The target is ribosomal protein S6 modification protein from Corynebacterium, perhaps only one domain of it. Its name places it with the enzymes that add amino acids to the tail of ribosomal protein S6. The binder is a 90-residue minibinder.

Structures and effects alike were computed, not measured: each effect came from comparing how a structure prediction model rated the interfaces. Whether any of these designs binds in reality is unknown.

Target sequence: MAGWIVVNHFYHSAKFAELHEWLLRAADQAGLKAQFVTNAQVQAQLERERPDWVVLWDKDVAVGRWLEARGVRCFNSAAAIEACDDKFRTYTCLLEAGIAQPDTMVVPLRFQPVAWQEQPFVDEAIEHFGLPVVVKESFGSFGAQVHLARTREDLVTWLGQLGARDGIVQEFVTESAGRDYRLQVIGDEVVATIERTAQPGEFRANLTHGGQARQVQATLEQERLAIAATRAVGAGFAGVDLLDGPDGPVVCEVNSNAHFVNMSRTTGIDIGRLIMEYVRDA

Starting binder sequence: SEKEELLELLEDLEMNASEDNEEFMFLISSIMFFLDSDDFDEDSEEDKEKIRKMFEGLSKLMDEDDKELQKIFEKVRKMMSKMFGDDFSN

The two are predicted to dock like this:
């Protein structure tokens, strides 16, 4: 079976190049014939040849949908990538599936930056969640701002920084401050789990830099939750970030194209190969 | 050239960064893309200000406990100061 690994033409990264080469080797090891095609090349290339499968390792949902509309199967699907990249869409997918997660409010639509100091939304959000709360930009992994608002003034500031962009306000899970778990789900299995610990004072463990990650065994509850979350967003494979909540684990994020090189090195588990075996057998 | 040296340092920084810090990696790549753009003008005050803002963001995401990463980051900061003025992280 011959397929394409689709990557972004405009994003220059040695670390992603390392991951892309890992996927290419993994495809060969799984008995698949693969080549790289960039998102800028896909439309012209389809006129010349038709792949049996596409691993869409990009956030270009439009290209993914363009391919799928022409009967090309993408892994992950464009819909799954979109559902993971839009943090409010992730929230609604998990909510509809009854999956434990931090409570969330949407920041109201604006057509221009607004002054939040006098807006009722600020006080309504504080009344609903208390403080602190988390403010996140809804879309985009790149430059997405995730901020902890400890005071009303903080919340006004972080809402202002969104400008007119979409955002959410989310419950802060105090019990898990500075620690989370990344569970790699492929199909119906959690194939690898790491615990990440942030620096003192930093609340986002997923920003823990390098040597704070260690392999752990997921609990049955963590495994069940991660698998359910992956299904709820429609992904075939995902990196699921869990927090320890007061009543058990909760899903913080679902990452459709989680960068896996460090996780594979930390655990000794070849995640790239397992992804390509999943693609082969699906 | 100094731009080529800076791009190599930024690549080293990315290679030594945690892949789980997606914002850090993407901001590094954004800086590299901007610097390598045909439209980039190292004498433009507007372009210098864009670089300063992106580097300020990168500094906030820096893992100060990673000694190896911190060494590379300091080399990047010094090169940026040399190329664009002394306003970086001072």
């Amino acid at each position: 079976m011959a397929g394409w690994i689709v990557v972004n033409h405009f994003y220059h990264s040695a670390k992603f190049a390392e991951l892309h080469e890992w996927l290419l080797r993994a495809a060969d090891q799984a008995g698949l014939k693969a080549q790289f095609v960039t998102n800028a090349q896909v439309q012209a290339q389809l006129e010349r040849e038709r792949p049996d499968w596409v691993v869409l390792w990009d956030k270009d949902v439009a290209v993914g949908r363009w391919l799928e509309a022409r009967g090309v199967r993408c892994f992950n699907s464009a819909a799954a990538i979109e559902a993971c990249d839009d943090k409010f869409r992730t929230y609604t997918c998990l909510l509809e599936a009854g999956i434990a997660q931090p409570d969330t409010m949407v920041v109201p639509l604006r057509f221009q930056p607004v002054a939040w100091q006098e807006q009722p939304f600020v006080d309504e959000a504080i009344e609903h969640f208390g403080l602190p709360v988390v403010v996140k930009e809804s879309f985009g992994s790149f430059g997405a701002q995730v901020h902890l608002a400890r005071t009303r003034e903080d919340l006004v500031t972080w809402l202002g920084q969104l400008g007119a962009r979409d955002g959410i306000v989310q419950e802060f899970v105090t019990e898990s401050a500075g620690r989370d778990y990344r569970l790699q789900v492929i199909g119906d299995e959690v194939v690898a789990t790491i615990e990440r610990t942030a620096q003192p004072g930093e609340f986002r463990a997923n920003l823990t830099h390098g040597g704070q990650a260690r392999q752990v065994q997921a609990t049955l509850e963590q495994e069940r939750l991660a698998i359910a979350a992956t299904r709820a967003v429609g992904a075939g494979f995902a990196g699921v970030d869990l927090l320890d909540g007061p009543d058990g684990p909760v899903v913080c994020e679902v990452n459709s194209n989680a960068h896996f090189v460090n996780m594979s090195r930390t655990t000794g588990i070849d995640i790239g190969r397992l992804i390509m075996e999943y693609v082969r057998d699906a | 050239s100094e731009k080529e040296e800076l791009l190599e340092l930024l690549e080293d920084l990315e290679m030594n960064a945690s892949e789980d810090n997606e914002e850090f990696m993407f901001l590094i790549s954004s800086i590299m893309f901007f610097l390598d753009s045909d439209d980039f003008d190292e004498d433009s005050e507007e372009d210098k200000e864009k670089i300063r803002k992106m580097f300020e963001g990168l500094s906030k995401l820096m893992d100060e406990d990673d000694k190896e990463l911190q060494k590379i980051f300091e080399k990047v900061r010094k090169m940026m100061s040399k190329m664009f003025g002394d306003d970086f992280s001072n």

The site on the target is built from several separate stretches of chain. One is a loop rich in aromatic rings, His9 to Ser13, which runs into a helix carrying Ala14, Lys15 and Phe16. Beside it lie Lys59 and a flexible, glycine-containing loop, Gly140 to Ala144. Arg182 and Arg196 add positive charge from neighboring strands, with His209 nearby, and the segment from Asn257 to Met263 closes the edge. The surface is thus both aromatic and basic, while the starting binder is strongly acidic. The model could not place that binder on the target with confidence, so the starting design, the first current lead, came with no reliable contacts.

## Variant 1: lysine in place of Phe26

Phe26 sat in the binder's second helix. With no dependable placement of the lead, its target contacts could not be stated. The change swapped a large aromatic side chain for a long, positively charged one.

The predicted effect of lysine in place of Phe26 on binding was unfavorable, and the lead stayed as it was. The variant had no dependable placement either, so contacts cannot explain the result. A plausible reason is that a charge replaced a greasy ring on a binder facing an already basic surface.

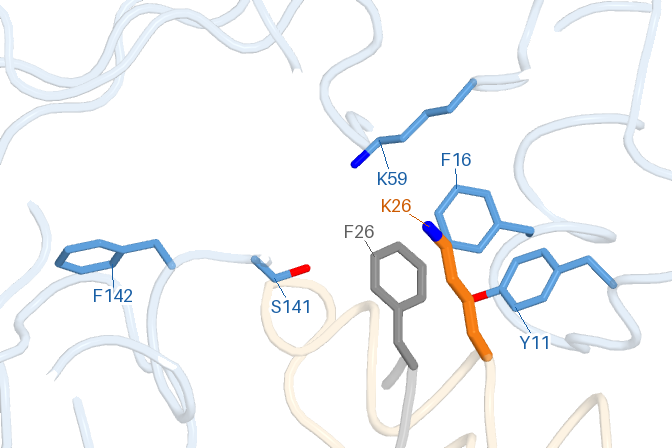
Close-up of lysine in place of Phe26, with the old side chain in gray, the new one in orange and the target's Tyr11, Phe16, Lys59, Ser141 and Phe142 in blue. Each close-up shows one of several predicted models, with close polar atoms joined by dashes; a bond that most other predictions lack is treated as absent in the text.

## Variant 2: arginine in place of Glu19

Glu19 lay in the loop between the binder's first and second helices. Its contacts were equally unknown. Here a negative side chain became a positive one.

Arginine in place of Glu19 in the binder was predicted to weaken binding to the target. The change was dropped. Again no trustworthy pose emerged, so the reason can only be inferred: reversing the charge probably suits a basic surface poorly.

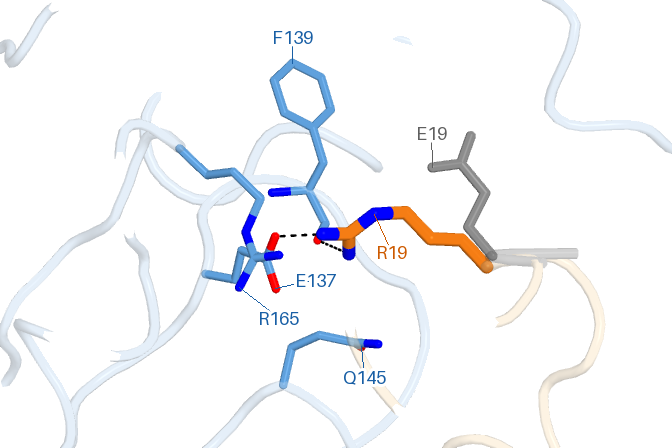
Close-up of arginine in place of Glu19, the old binder laid onto the new pose, with the target's Glu137, Phe139, Gln145 and Arg165 drawn.

## Variant 3: histidine in place of Leu27

Leu27 was next to Phe26 in the second helix, and its role at the interface was also unresolved. The change exchanged a purely greasy side chain for a polar aromatic one.

My guess, going by the model, is that histidine in place of Leu27 strengthens binding. The variant became the current lead, and the binder now had a confident placement on the target. Yet His27 itself made no lasting contact there, so its own contacts do not account for the gain.

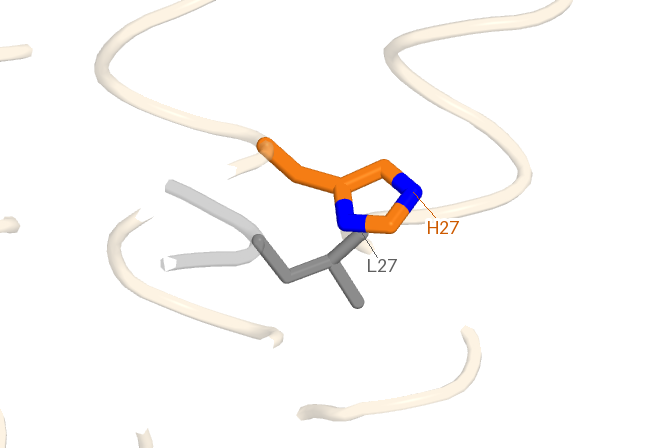
Close-up of histidine in place of Leu27, with no target residue close enough to be drawn.

## Variant 4: asparagine in place of Lys60

Lys60 belonged to the binder's third helix and had no stable contact with the target in the current lead. The change removed a positive charge and shortened the side chain.

Against the current lead, the Lys60 variant was predicted to tie on affinity, and it was not carried forward. Asn60 had no stable contact either, which fits a position that lies away from the interface.

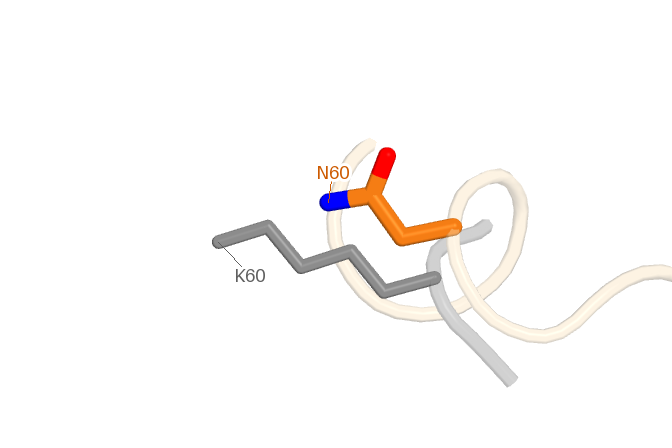
Close-up of asparagine in place of Lys60, with no target residue close enough to be drawn.

## Variant 5: changes at Ser18, Glu22, Glu23 and Phe33

Four changes came together: asparagine in place of Ser18, leucine in place of Glu22, tryptophan in place of Glu23 and methionine in place of Phe33. In the current lead, Ser18, in the loop, rested against the target's His209. The other three were in the second helix. Glu22 formed a salt bridge with Lys59, Glu23 lay against Phe142 and Gln145 with a hydrogen bond to Gln145, and Phe33 sat against Phe10 and His12.

The predicted effect of the four changes on binding was unfavorable, so the lead held. The confident placement was lost, leaving no new contacts to read. Removing two acids from a basic site may have contributed, but the group cannot be separated into its parts.

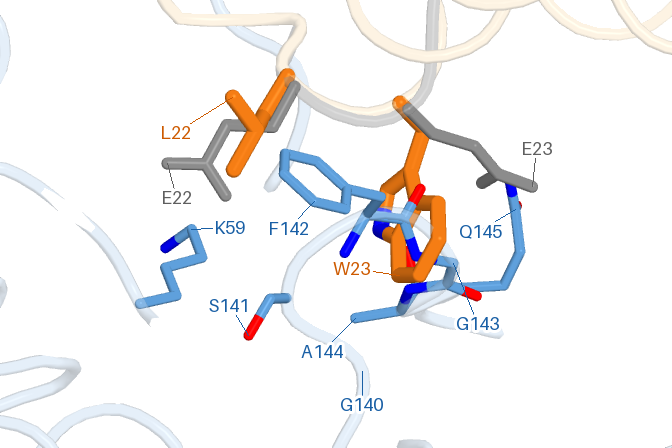
Close-up of tryptophan in place of Glu23 and leucine in place of Glu22, laid onto the earlier design's pose, with the target's Lys59, Gly140, Ser141, Phe142, Gly143, Ala144 and Gln145 drawn.

## Variant 6: asparagine in place of Glu23

This variant changed Glu23 alone. In the lead, that residue still packed against the target's Phe142 and Gln145 and hydrogen-bonded to Gln145. Asparagine remains polar, but it is shorter and has no charge.

Asparagine in place of Glu23 in the binder was predicted to weaken binding to the target by a large margin. Glu23 was kept. The model no longer settled on a pose, so no replacement contacts could be trusted. The shorter side chain may not have reached the partners that glutamate did.

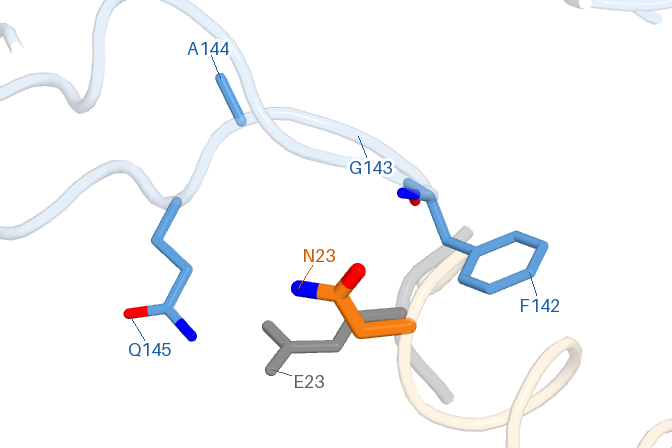
Close-up of asparagine in place of Glu23, with the target's Phe142, Gly143, Ala144 and Gln145 drawn.

## Variant 7: asparagine in place of Asp20

Asp20, in the loop before the second helix, formed salt bridges with two target residues, Arg182 and Arg196. Asparagine has nearly the same size and shape, but it is neutral.

My guess from the modelling is that asparagine in place of Asp20 weakens binding. The lead did not change. The variant's pose was uncertain, but the likely reason is simple: a neutral side chain cannot form a salt bridge with either arginine.

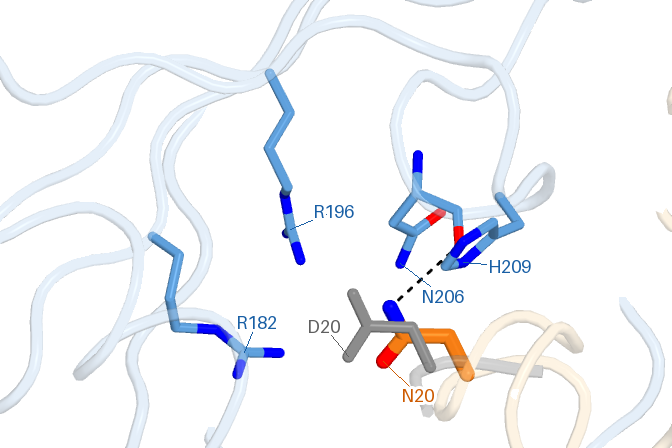
Close-up of asparagine in place of Asp20, with the target's Arg182, Arg196, Asn206 and His209 drawn.

## Variant 8: changes at Glu11, Glu14, Glu23 and Phe26

Tyrosine took the place of Glu11, glutamine of Glu14, proline of Glu23 and leucine of Phe26. Glu11, in the first helix, had no stable target contact. Glu14, one turn along, packed on Ser13 and Ala14 and hydrogen-bonded to Ser13 and to the backbone of Ala14. Glu23 made its contacts with Phe142 and Gln145, while Phe26 packed on Tyr11 and Phe142.

Against the current lead, this four-change variant was predicted to lose on affinity, and by a wide margin. None of the changes was kept, and the pose was no longer dependable. Proline commonly disrupts helices, which offers one possible reason, though the combination leaves each change's share unknown.

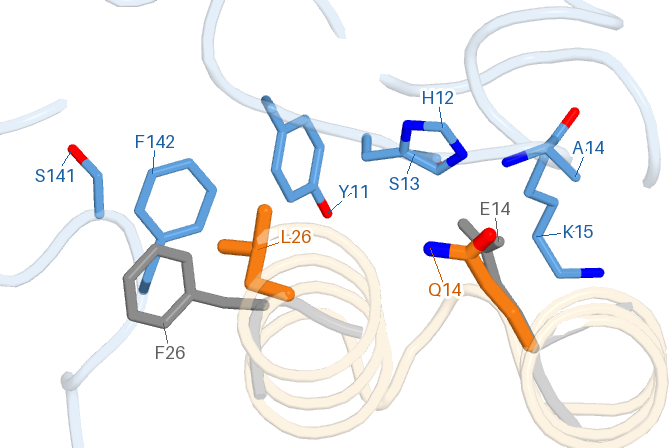
Close-up of glutamine in place of Glu14 and leucine in place of Phe26, laid onto the earlier design's pose, with the target's Tyr11, His12, Ser13, Ala14, Lys15, Ser141 and Phe142 drawn.

## Variant 9: lysine in place of Met15

Met15, in the first helix, packed on the target's Ala14 and Lys15, and its backbone hydrogen-bonded to Lys15. The change put a positive charge on a side chain that had been neutral and flexible.

The predicted effect of lysine in place of Met15 on binding was unfavorable, and methionine stayed. No reliable contacts remained in the model. Repulsion between the new lysine and the target's Lys15 is a reasonable inference.

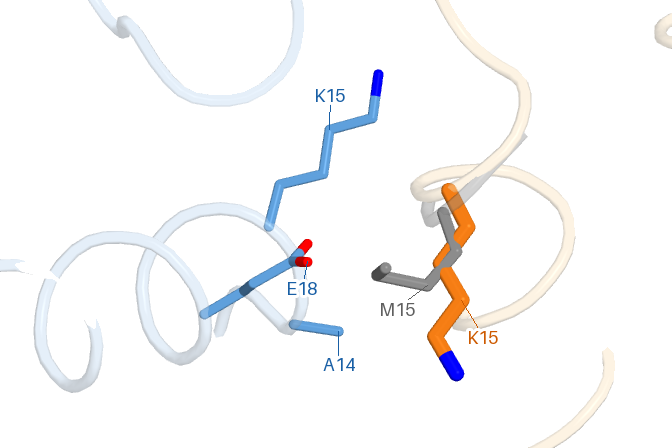
Close-up of lysine in place of Met15, with the target's Ala14, Lys15 and Glu18 drawn.

## Variant 10: phenylalanine in place of Met15

The same methionine, with the same contacts to Ala14 and Lys15, was now replaced by a bulkier, more rigid aromatic residue that carries no charge.

Phenylalanine in place of Met15 in the binder was predicted to weaken binding to the target strongly, so the lead again kept its methionine. The placement was lost here too. Charge cannot be the explanation this time; the ring may simply fit poorly where a flexible chain had packed.

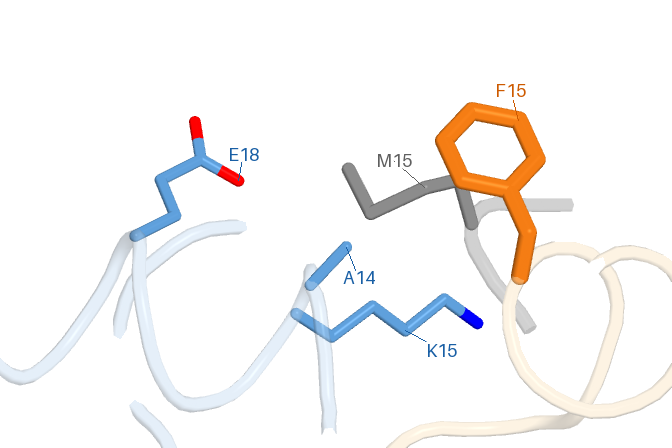
Close-up of phenylalanine in place of Met15, with the target's Ala14, Lys15 and Glu18 drawn.

## Variant 11: changes at Glu23, Met25, Phe26 and Phe33

All four changes fell in the second helix: leucine in place of Glu23, isoleucine in place of Met25, methionine in place of Phe26 and leucine in place of Phe33. Glu23 contacted Phe142 and Gln145, Met25 packed on Lys15 and Phe16, Phe26 on Tyr11 and Phe142, and Phe33 on Phe10 and His12.

My guess, based on the predictions, is that this set of changes weakens binding. The lead was retained. With no confident pose, the new contacts were unknown. The set removed one acid and two aromatic rings, any of which might matter, but it does not show which did.

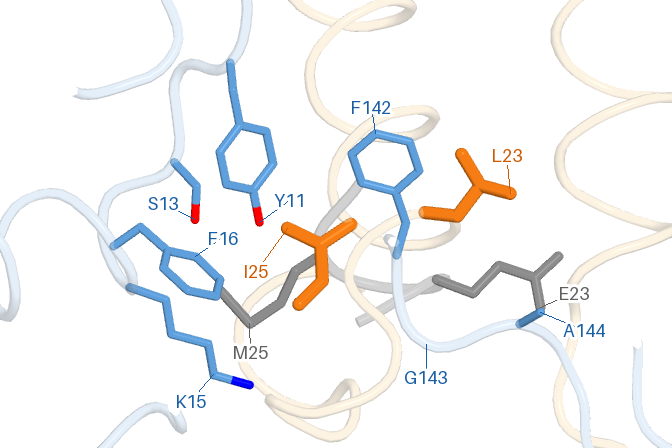
Close-up of leucine in place of Glu23 and isoleucine in place of Met25, with the target's Tyr11, Ser13, Lys15, Phe16, Phe142, Gly143 and Ala144 drawn.

## Variant 12: changes at Glu14, Asn21, Ser29 and Phe33

This variant combined aspartate in place of Glu14, aspartate in place of Asn21, alanine in place of Ser29 and tyrosine in place of Phe33. Glu14 held Ser13 and the backbone of Ala14. Asn21, in the loop, only grazed His209. Ser29 packed on Tyr11 and His12 and hydrogen-bonded to the backbone of His12, while Phe33 packed on Phe10 and His12.

Against the current lead, the combined variant was predicted to win on affinity, and all four changes were carried forward. The binder's pose shifted. Asp14 kept a hydrogen bond to Ser13, packed on Lys15 and gained a backbone hydrogen bond to it. Asp21 had no stable contact. Ala29 packed on Tyr11, His12 and Phe16, and Tyr33 packed on His9, Phe10 and Tyr11 with a hydrogen bond to His9. Phe26 now reached Phe16 and Lys59, and Glu23 packed on Ser141. In exchange, Met15 lost its packing on Ala14 and Lys15, and Glu23 its hydrogen bond to Gln145. Tyrosine's added hydroxyl may have helped, but the gain belongs to the group.

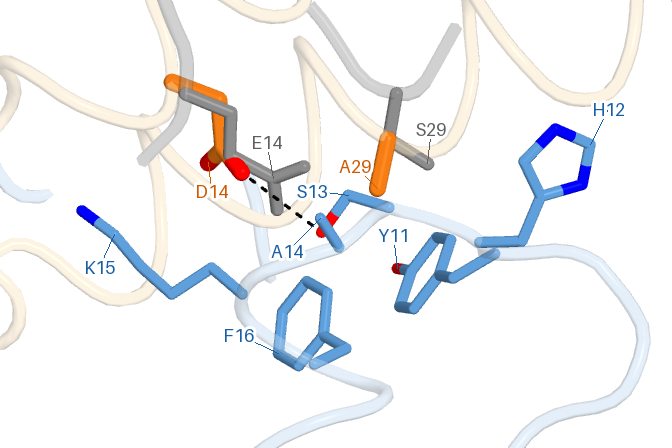
Close-up of alanine in place of Ser29 and aspartate in place of Glu14, with the target's Tyr11, His12, Ser13, Ala14, Lys15 and Phe16 drawn.

## Variant 13: aspartate in place of Ser30

Ser30, in the second helix, made only light contact with the target's Phe10 and Tyr11. The change gave this small side chain a negative charge.

The predicted effect of aspartate in place of Ser30 on binding was strongly unfavorable. Serine was kept, and the variant's pose could not be trusted. A likely reason is that a charged group is poorly accommodated beside two aromatic residues, even on a target that is basic elsewhere.

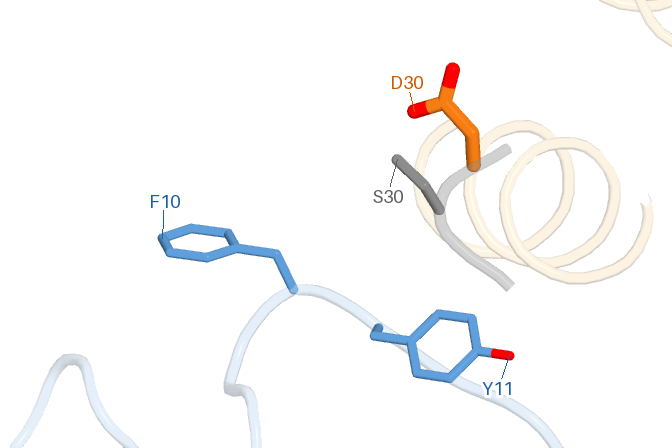
Close-up of aspartate in place of Ser30, with the target's Phe10 and Tyr11 drawn.

## Variant 14: isoleucine in place of Met32

Met32, also in the second helix, lightly brushed the target's His12 and Ser13. Isoleucine is similarly greasy, but branched and less flexible.

Isoleucine in place of Met32 in the binder was predicted to strengthen binding to the target by a large margin, and it entered the lead. Ile32 touched the same two residues just as lightly, so its own contacts do not explain the gain. The new contacts appeared elsewhere: Glu11 packed on Ser13, Asp14 formed a salt bridge with Lys15, and Glu19 hydrogen-bonded to the backbone of Val261.

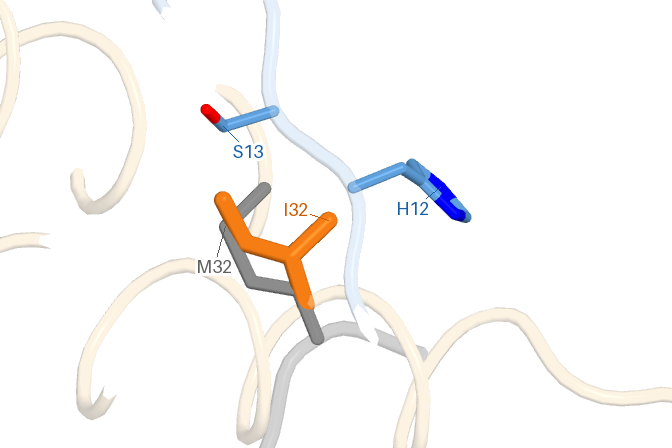
Close-up of isoleucine in place of Met32, with the target's His12 and Ser13 drawn.

## Variant 15: asparagine in place of Glu23

This change was tried again in the new lead, where Glu23 had different neighbors. It packed on the target's Gly140 and Ala144 and hydrogen-bonded to the backbone of Ser141.

My guess, again from the modelling, is that asparagine in place of Glu23 weakens binding. The lead kept its glutamate. This time the contacts could be read: Asn23 packed only on Gly143, and the salt bridge between Asp14 and Lys15 was gone. As before, asparagine's shorter reach is a plausible cause.

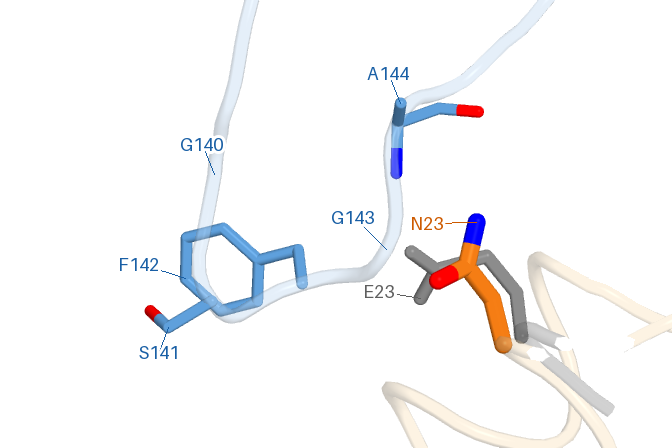
Close-up of asparagine in place of Glu23, with the target's Gly140, Ser141, Phe142, Gly143 and Ala144 drawn.

## The best design

The best design overall was the lead set by isoleucine in place of Met32. It also carried His27, Asp14, Asp21, Ala29 and Tyr33, and was predicted to bind far better than the starting design.

Final binder sequence: SEKEELLELLEDLDMNASEDDEEFMFHIASIIYFLDSDDFDEDSEEDKEKIRKMFEGLSKLMDEDDKELQKIFEKVRKMMSKMFGDDFSN

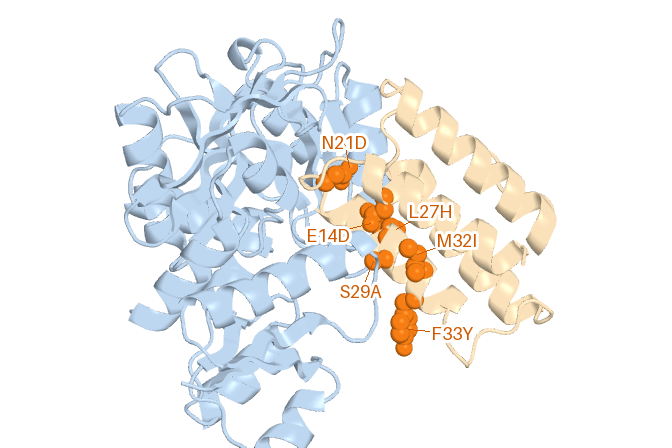
The whole final complex, with the target in pale blue, the binder in pale orange and the side chains that differ from the start shown as orange spheres.

## What this target wants from a binder

The predictions favor acids placed opposite the target's basic residues and exposed backbone. Asp20 pairs with Arg182 and Arg196, and neutral asparagine there was predicted to be worse. Glu22 pairs with Lys59, and Asp14 with Lys15, though neither was tested alone. Glu23 is best supported: asparagine lost in two different leads, and tryptophan, proline and leucine each appeared in losing groups. Glu19 reaches the backbone of Val261, Asn262 and Met263, and arginine there was unfavorable.

Against the aromatic loop and Phe16, the predictions favor greasy or aromatic side chains from the second helix: Met25, Phe26, Ala29 and Tyr33. Tyrosine at 33 and alanine at 29 arrived in a winning group, so their separate value is unproven. At position 32, isoleucine was clearly preferred to methionine, for reasons the contacts do not reveal. His27 packs on Phe142 in the final model, although it had no such contact when it first appeared.

The changes to avoid are a positive charge at positions 19 or 26, an acid at 30, and either lysine or phenylalanine at 15. Acid is therefore useful only where it has a partner. Asp63 and Asp65 sit near the target's Glu202, a like-charge pairing that no variant tested and a sensible place to look next.